Designing a minibinder against a bacterial DUF4625 domain-containing protein

This site on a bacterial DUF4625 domain-containing protein poses a mixed chemical problem. Its strands and loops place aromatic and aliphatic side chains among glycines, hydroxyls and a few charges, so a binder has to cover greasy surface without stranding polar groups.

Target sequence: MKRLLYLLFALPLFLASCSDDDDLPSFQLQVDMKGQTEITDKGVIVVPQGTPFTIESIQAVNPSVKDLTIGGATYYWDYVFQGSTLVAPFGMKFNTENLPLGSHLLQIYMPIFAVNYSPAEAVASYTIRIVEPLEEGAPEPDTPASQTVTPSIGSK

Starting 88-residue binder: GEIDDIDYYFDAKDHNLVFEVKVDGEEYVVLLDLDDGSLYLYPADDVDDIDEDNLIDVINAVEDILRRMGLRVKIEKGEYNKLYLYLQ

The two are predicted to dock like this:
Amino acid sequence: MKRLLYLLFALPLFLASCSDDDDLPSFQLQVDMKGQTEITDKGVIVVPQGTPFTIESIQAVNPSVKDLTIGGATYYWDYVFQGSTLVAPFGMKFNTENLPLGSHLLQIYMPIFAVNYSPAEAVASYTIRIVEPLEEGAPEPDTPASQTVTPSIGSK
Amino acid sequence: GEIDDIDYYFDAKDHNLVFEVKVDGEEYVVLLDLDDGSLYLYPADDVDDIDEDNLIDVINAVEDILRRMGLRVKIEKGEYNKLYLYLQ
């Protein structure tokens, strides 16, 4: 139980918010996924139609400050809200049965917290290419892949 | 009730978001545990003892902040000093 700090709730230092557009934390995201059959050299994720695609986890790596924390993840597929997660591993599963073949956009919005920084918003984006379904009876892809990406970061 | 003030901060030591909400001159603290998603309300031994109008205002204020972060949540009164948080 983390209860002892409510009496220490002095005004959150607007000093911690003094980084409004002045300073943003730097970090990369390690994104673990499965369901893809290929990730191209340009980072396009190839998923057969009807194969579930899963973001299994998102972690901050190489942070400029050690206390950098991902406060959640909100997922959009082709700009349509899919859901939110609040705690690690921040994952989401997508049904691809009814998606048109071709390119789709996956966006992940994450609030970012760090001591002495204003809350920030990080956005990771992927192009997902939905291709022809696997042959009936073919094993589903279950080999995880890990991608490291530099998110877009802005003040909240 | 009427919300007099609302703010929040990140507590890196205990890994919490701490929400401070003042309603009709009374201060409430809502603590969100970022490790497991638990949500607690202070100062209360039992949320059933809190003025219902004030509790509704506190819940709505915290929901609004979380929604502004992009998190689609619903918060409900729980038991003892707990609130229940549900994701869409």
């Amino acid at each position: 139980m983390k209860r002892l700090l409510y009496l220490l709730f002095a005004l959150p230092l607007f000093l911690a918010s003094c980084s409004d557009d002045d300073d943003l934390p730097s970090f990369q995201l390690q994104v673990d996924m499965k369901g893809q059959t290929e990730i191209t050299d340009k980072g396009v994720i190839v998923v057969p139609q009807g194969t579930p695609f899963t973001i299994e986890s998102i972690q901050a790596v190489n942070p400029s400050v050690k206390d950098l924390t991902i406060g959640g993840a909100t997922y959009y597929w082709d700009y349509v809200f899919q859901g939110s997660t609040l705690v690690a591993p921040f994952g989401m599963k997508f049904n691809t049965e009814n998606l048109p073949l071709g390119s789709h956009l996956l966006q992940i919005y994450m609030p970012i917290f760090a001591v002495n920084y204003s809350p920030a918003e990080a956005v990771a984006s992927y192009t997902i290419r939905i291709v022809e379904p696997l042959e009936e009876g073919a094993p589903e892809p279950d080999t995880p892949a890990s991608q490291t990406v530099t998110p877009s970061i802005g003040s909240k | 009730g009427e919300i007099d003030d609302i703010d929040y901060y990140f507590d890196a030591k205990d890994h919490n978001l701490v929400f401070e909400v003042k309603v009709d001159g009374e201060e409430y603290v809502v603590l969100l545990d970022l490790d497991d998603g638990s949500l607690y309300l202070y100062p209360a031994d039992d949320v059933d003892d809190i003025d219902e109008d004030n509790l509704i205002d506190v819940i709505n204020a915290v929901e609004d902040i979380l929604r502004r972060m992009g998190l689609r949540v619903k918060i409900e009164k729980g038991e003892y000093n707990k609130l229940y948080l549900y994701l869409q």

All structures and binding outcomes here are predicted rather than measured. Residues belong to the binder unless labelled as the target's, and "the reference" means the best design so far.

1. The first mutant pairs I6V with F10Y in strand 1. I6 has no steady contact, while F10 rests against target T69, F113, A114 and V115. Predicted binding is better than that of the start, and this becomes the reference. Y10 keeps that packing and adds a hydrogen bond to the target's D67 backbone. The new hydroxyl is a plausible cause, though I6V is not tested separately.

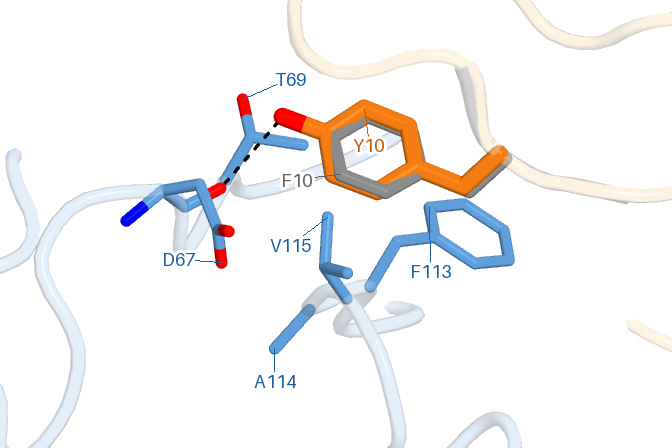
F10Y beside target D67, T69, F113, A114 and V115, with the old side chain gray, the new one orange and target residues blue. Only one of the repeated predictions is pictured each time, with dashes for its possible hydrogen bonds; the text goes by what most predictions agree on, which may be fewer bonds.

2. Y10F removes that hydroxyl, and G37L enlarges a strand 4 glycine that grazes target L86 and V87. Much predicted affinity is lost. No reliable pose emerges. Since the starting design docks with F10, the leucine may be crowding the interface or straining the fold.

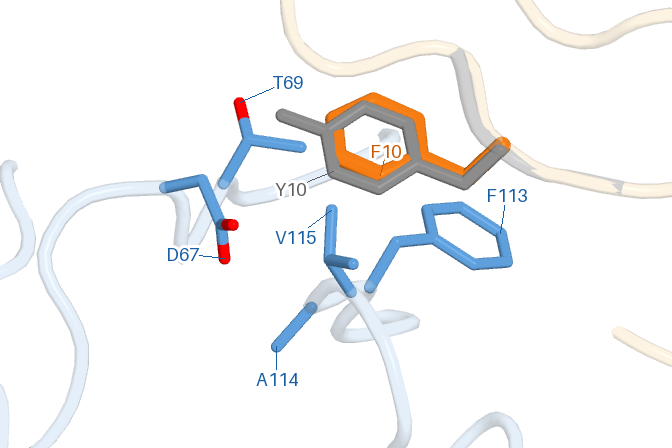
Y10F overlaid on the reference pose, near target D67, T69 and F113.

3. Y10W, H15I, L17I and R68I replace the tyrosine, a histidine hydrogen-bonded to target T69, a leucine against target F113, and a helix residue whose backbone bonds to target K156. Together they greatly weaken modelled binding. The binder cannot be placed confidently, though lost polar contacts and tryptophan's bulk are possible causes.

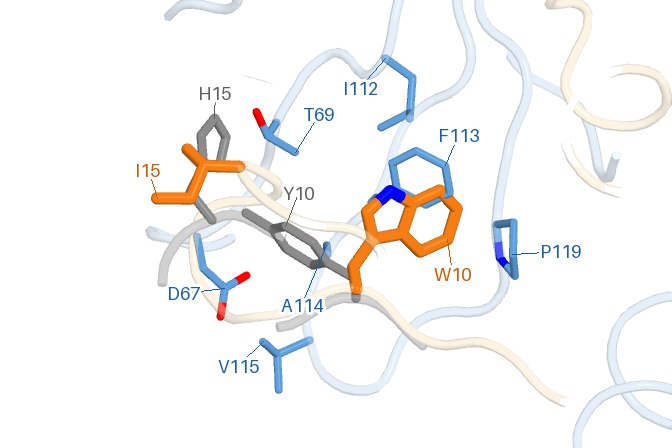
Y10W and H15I overlaid on the reference pose, near target D67, T69 and F113.

4. This mutant combines D7E, Y8V, L34Q and E79K. Y8 lies against target P119, loop residue L34 brushes target T69, L86 and V87, and the others lack steady contacts. The computed interaction is badly undermined. E7 forms a salt bridge with target R3, V8 meets target F113, and Q34 hydrogen-bonds to target T69, I70 and A88. However, the pose shifts and Y10 loses target D67, F113 and A114, which probably outweighs those gains.

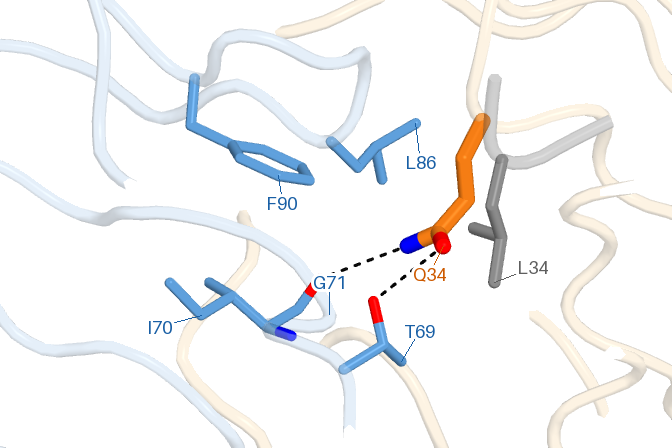
L34Q among target T69, I70, G71 and L86.

5. D7N and L34I accompany two further loop substitutions, A12I and R72S. A12 contacts target D67, and R72 contacts target F81. The set leaves a far weaker predicted binder. It docks differently, with I12 on target Y76 and Y109, I34 around target P111 and F113, and S72 lacking a steady partner. Isoleucine may fit poorly beside the target's aspartate.

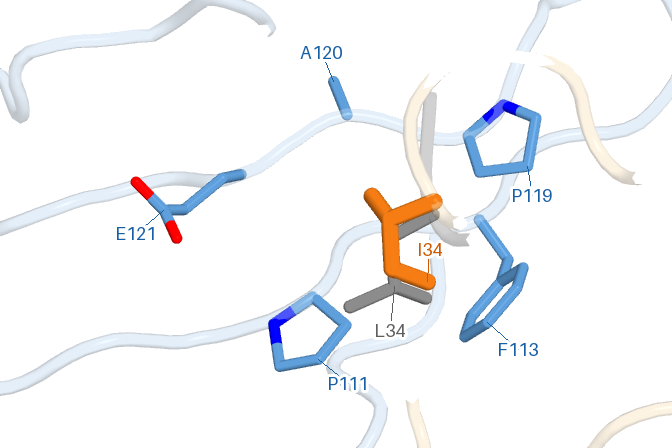
L34I near target P111, F113 and P119, with the old binder overlaid on the new pose.

6. Y10F returns alongside L34F, D35N and L41V. L34 and D35 only skim the target, both near its V87, and L41 has no steady contact. This is likely a much poorer binder than the reference. F34 packs against target T69, G71, L86 and F113, but the bonds to target D67 and K156 disappear, as does M69's contact with target P111. Added bulk apparently cannot compensate.

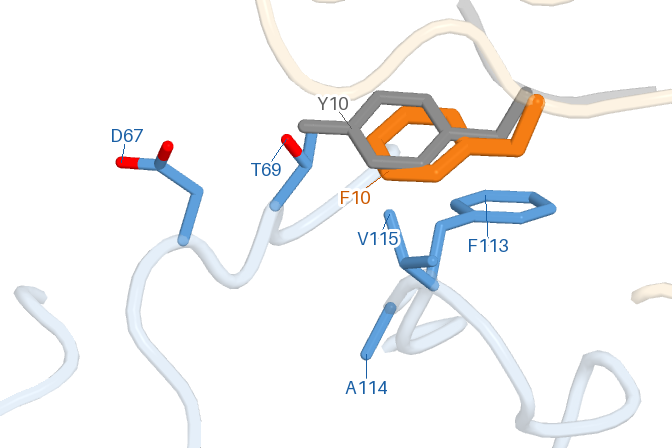
Y10F beside target D67, T69, F113 and V115.

7. A12Q lengthens the alanine beside target D67, and L32D puts a charge where strand 3 meets target L86. Predicted binding is far worse than that of the reference. In a different pose, Q12 bonds to the target's S125 backbone and D32 touches target L7. The cost of burying a carboxylate could explain the move.

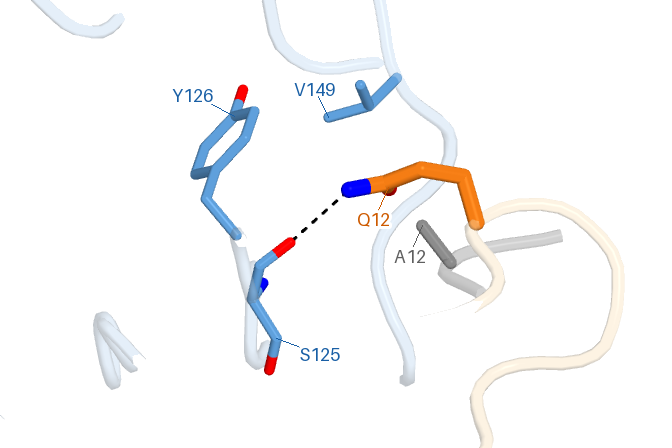
A12Q near target S125, Y126 and V149, with the old binder overlaid on the new pose.

8. Next come V21I, R72Y, L85I and L87V. V21 has no steady contact and R72 leans on target F81. In strand 6, L85 touches target L86, and L87 spans target S84, T85 and L86. Predicted affinity is gained, and all four substitutions enter the reference. Y72 packs against target T74 and F81 and makes a backbone hydrogen bond to target S84, while I85 and V87 keep their predecessors' partners. L71 gains target L86 and P111, and V73 gains target L86, although L32 and Q88 lose packing contacts. An aromatic ring and strand-favoring beta-branched residues may seat this edge better, but no single substitution can be credited.

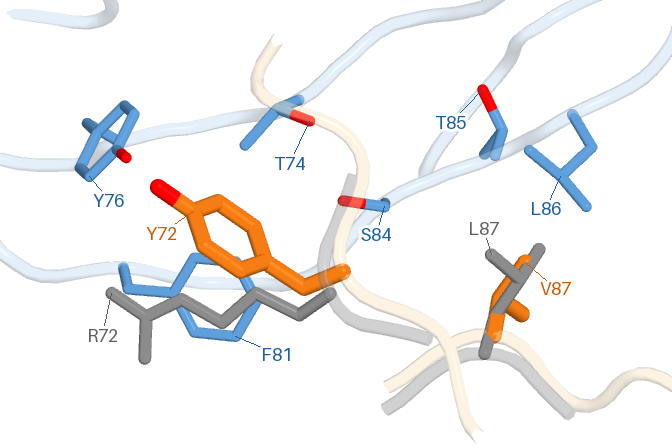
L87V and R72Y beside target T74, F81, S84, T85 and L86.

9. L17Y enlarges the strand 2 leucine on target F113, and D35N neutralizes the aspartate near target V87. The pair sharply weakens modelled binding. The binder adopts another pose, with Y17 bonding to the target's G71 backbone and touching its L86 and P111. Perhaps tyrosine is too large for the original arrangement.

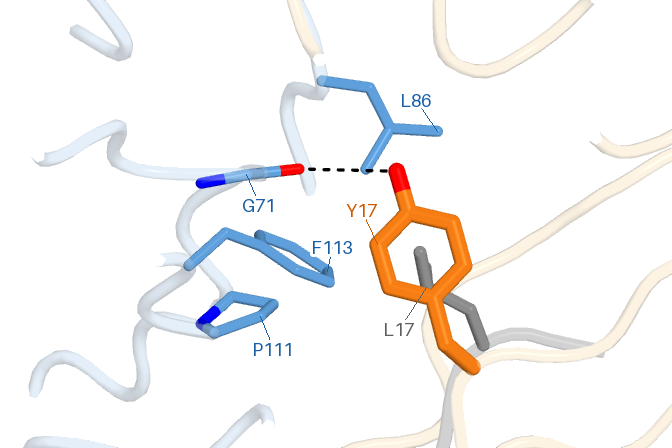
L17Y near target G71, L86 and P111, with the old binder overlaid on the new pose.

10. Y8M and Y10F alter the tyrosines at target P119 and D67, while L71M and I85T alter two residues on target L86. The computed interaction is undermined. The pose shifts, M8 makes only glancing contact, F10 lacks the bond to target D67, M71 loses target G72, and T85 disengages. Several small losses probably add up.

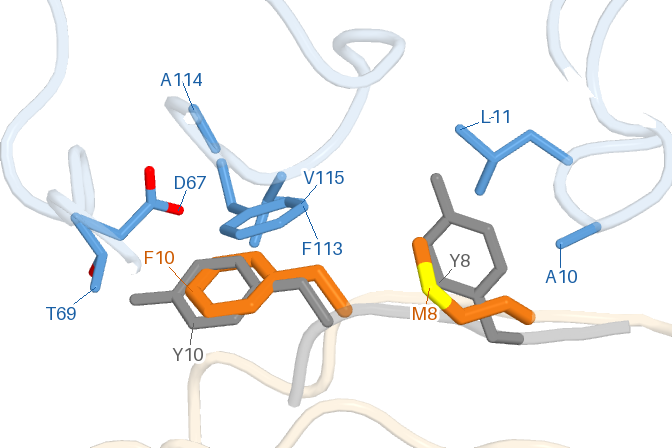
Y10F and Y8M near target D67, T69, F113 and V115.

11. Y8W, Y10L, L71Y and Q88K change both strand 1 tyrosines, the loop leucine on target G72, L86 and P111, and the terminal residue, whose backbone pairs with target S84. They leave a much weaker predicted binder. Without a trustworthy pose, contacts cannot explain why.

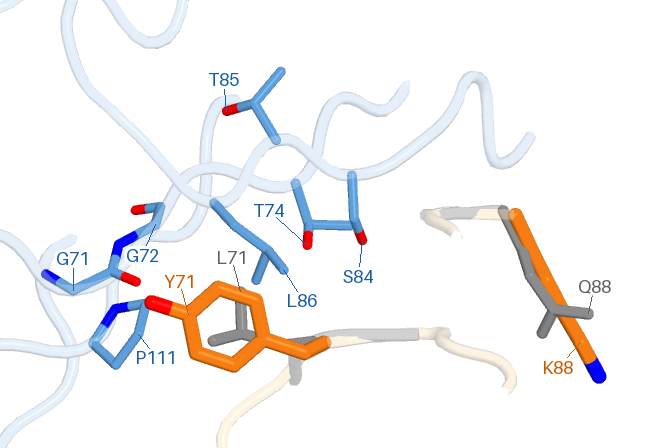
L71Y and Q88K overlaid on the reference pose, near target G72, S84, L86 and P111.

12. This mutant carries H15R, D35L, M69V and V73A. H15 bonds to target T69, D35 grazes target V87, helix residue M69 covers target P111 and F113, and V73 touches target L86. It is likely a far poorer binder than the reference. Its placement is uncertain, but shortening two hydrophobic side chains could leave gaps.

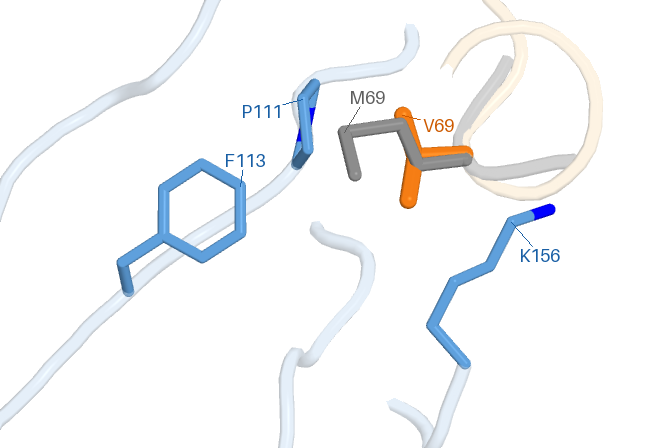
M69V overlaid on the reference pose, near target P111, F113 and K156.

13. Y8F, A12N, L17I and L71V replace residues touching target P119, D67, F113 and L86, respectively. Predicted binding is far worse than that of the reference. F8 and I17 keep their partners, and N12 adds a hydrogen bond to target D67. However, V71 loses target G72 and L86, and M69 loses target P111, suggesting that valine lacks the reach needed here.

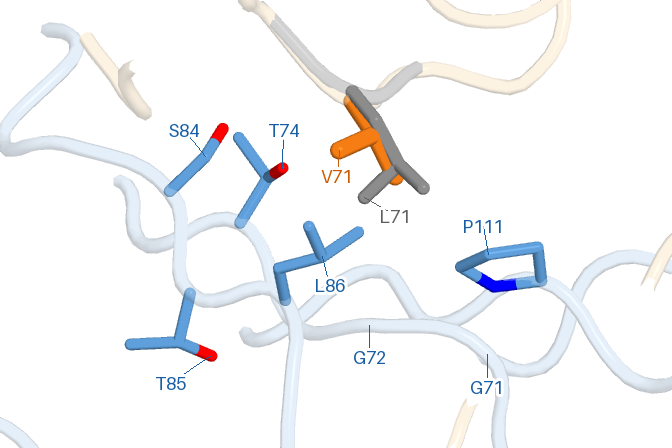
L71V beside target G72, L86 and P111.

14. Y8V and Y72N remove the rings lying on target P119 and on target T74 and F81, while L34F and D35A alter the loop skimming target V87. A great deal of predicted affinity is lost. No dependable pose results, so lost aromatic packing is only a possible explanation.

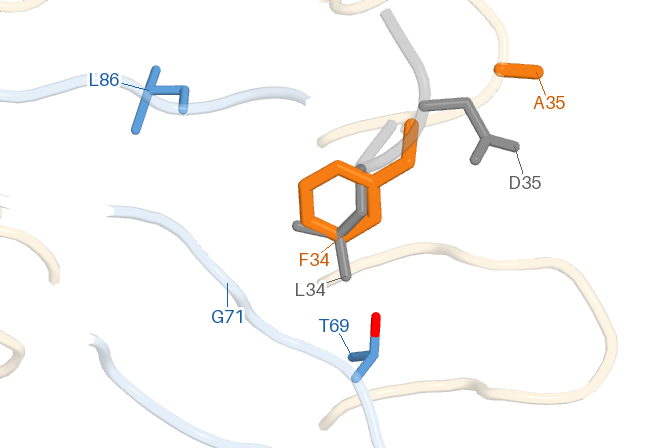
L34F and D35A overlaid on the reference pose, near target T69, G71 and L86.

15. H15N, L17Y, L34Q and L71V change the hydrogen-bond partner of target T69 and three leucines, which respectively contact target F113, brush target L86 and reach target P111. They severely weaken modelled binding. The pose is unresolved, though each leucine substitution also appears in an earlier mutant that fares badly.

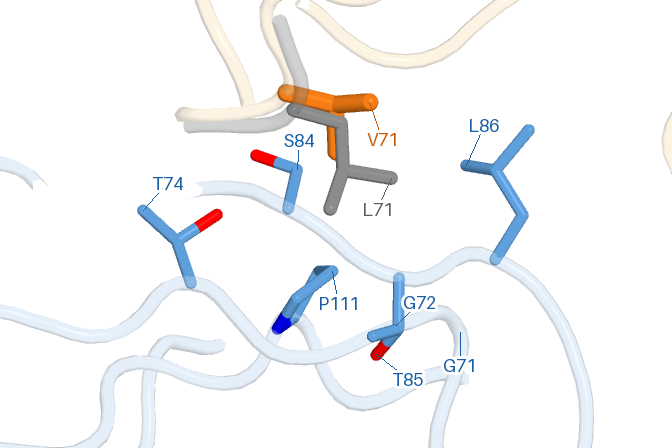
L71V overlaid on the reference pose, near target G72, L86 and P111.

The best design overall is mutant 8, carrying I6V, F10Y, V21I, R72Y, L85I and L87V. It is predicted to bind far better than the start, with a confidently modelled interface.

Final sequence: GEIDDVDYYYDAKDHNLVFEIKVDGEEYVVLLDLDDGSLYLYPADDVDDIDEDNLIDVINAVEDILRRMGLYVKIEKGEYNKLYIYVQ

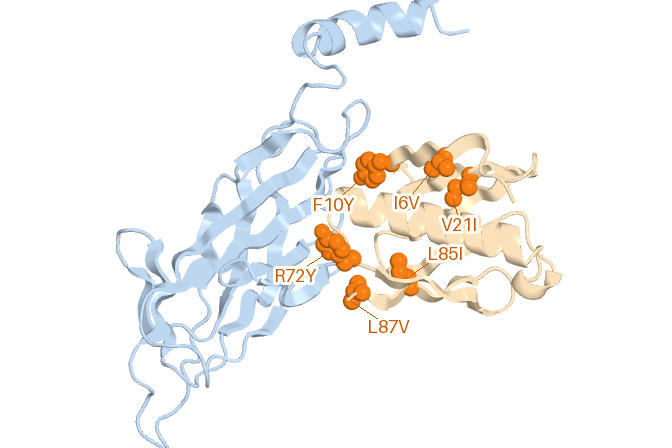
The final complex, with the target pale blue, the binder pale orange and side chains that differ from the start as orange spheres.

The predictions favor covering two neighboring patches. Around target F113, they favor tyrosine at 10 to combine packing with a bond to the target's D67 backbone, supported by aromatic Y8, small A12, hydrogen-bonding H15, and hydrophobic L17 and M69. Around target F81 and L86, they favor leucine at 71, tyrosine at 72, and beta-branched hydrophobic residues at 73, 85 and 87. Backbone hydrogen bonds from positions 68, 70, 72 and 88 complete the interface.

Because every mutant combines substitutions, these preferences remain inferences. The predictions argue against replacing Y10, enlarging A12 or L17, shortening M69 or L71, putting a charge at 32, or adding polar contacts at the expense of existing packing.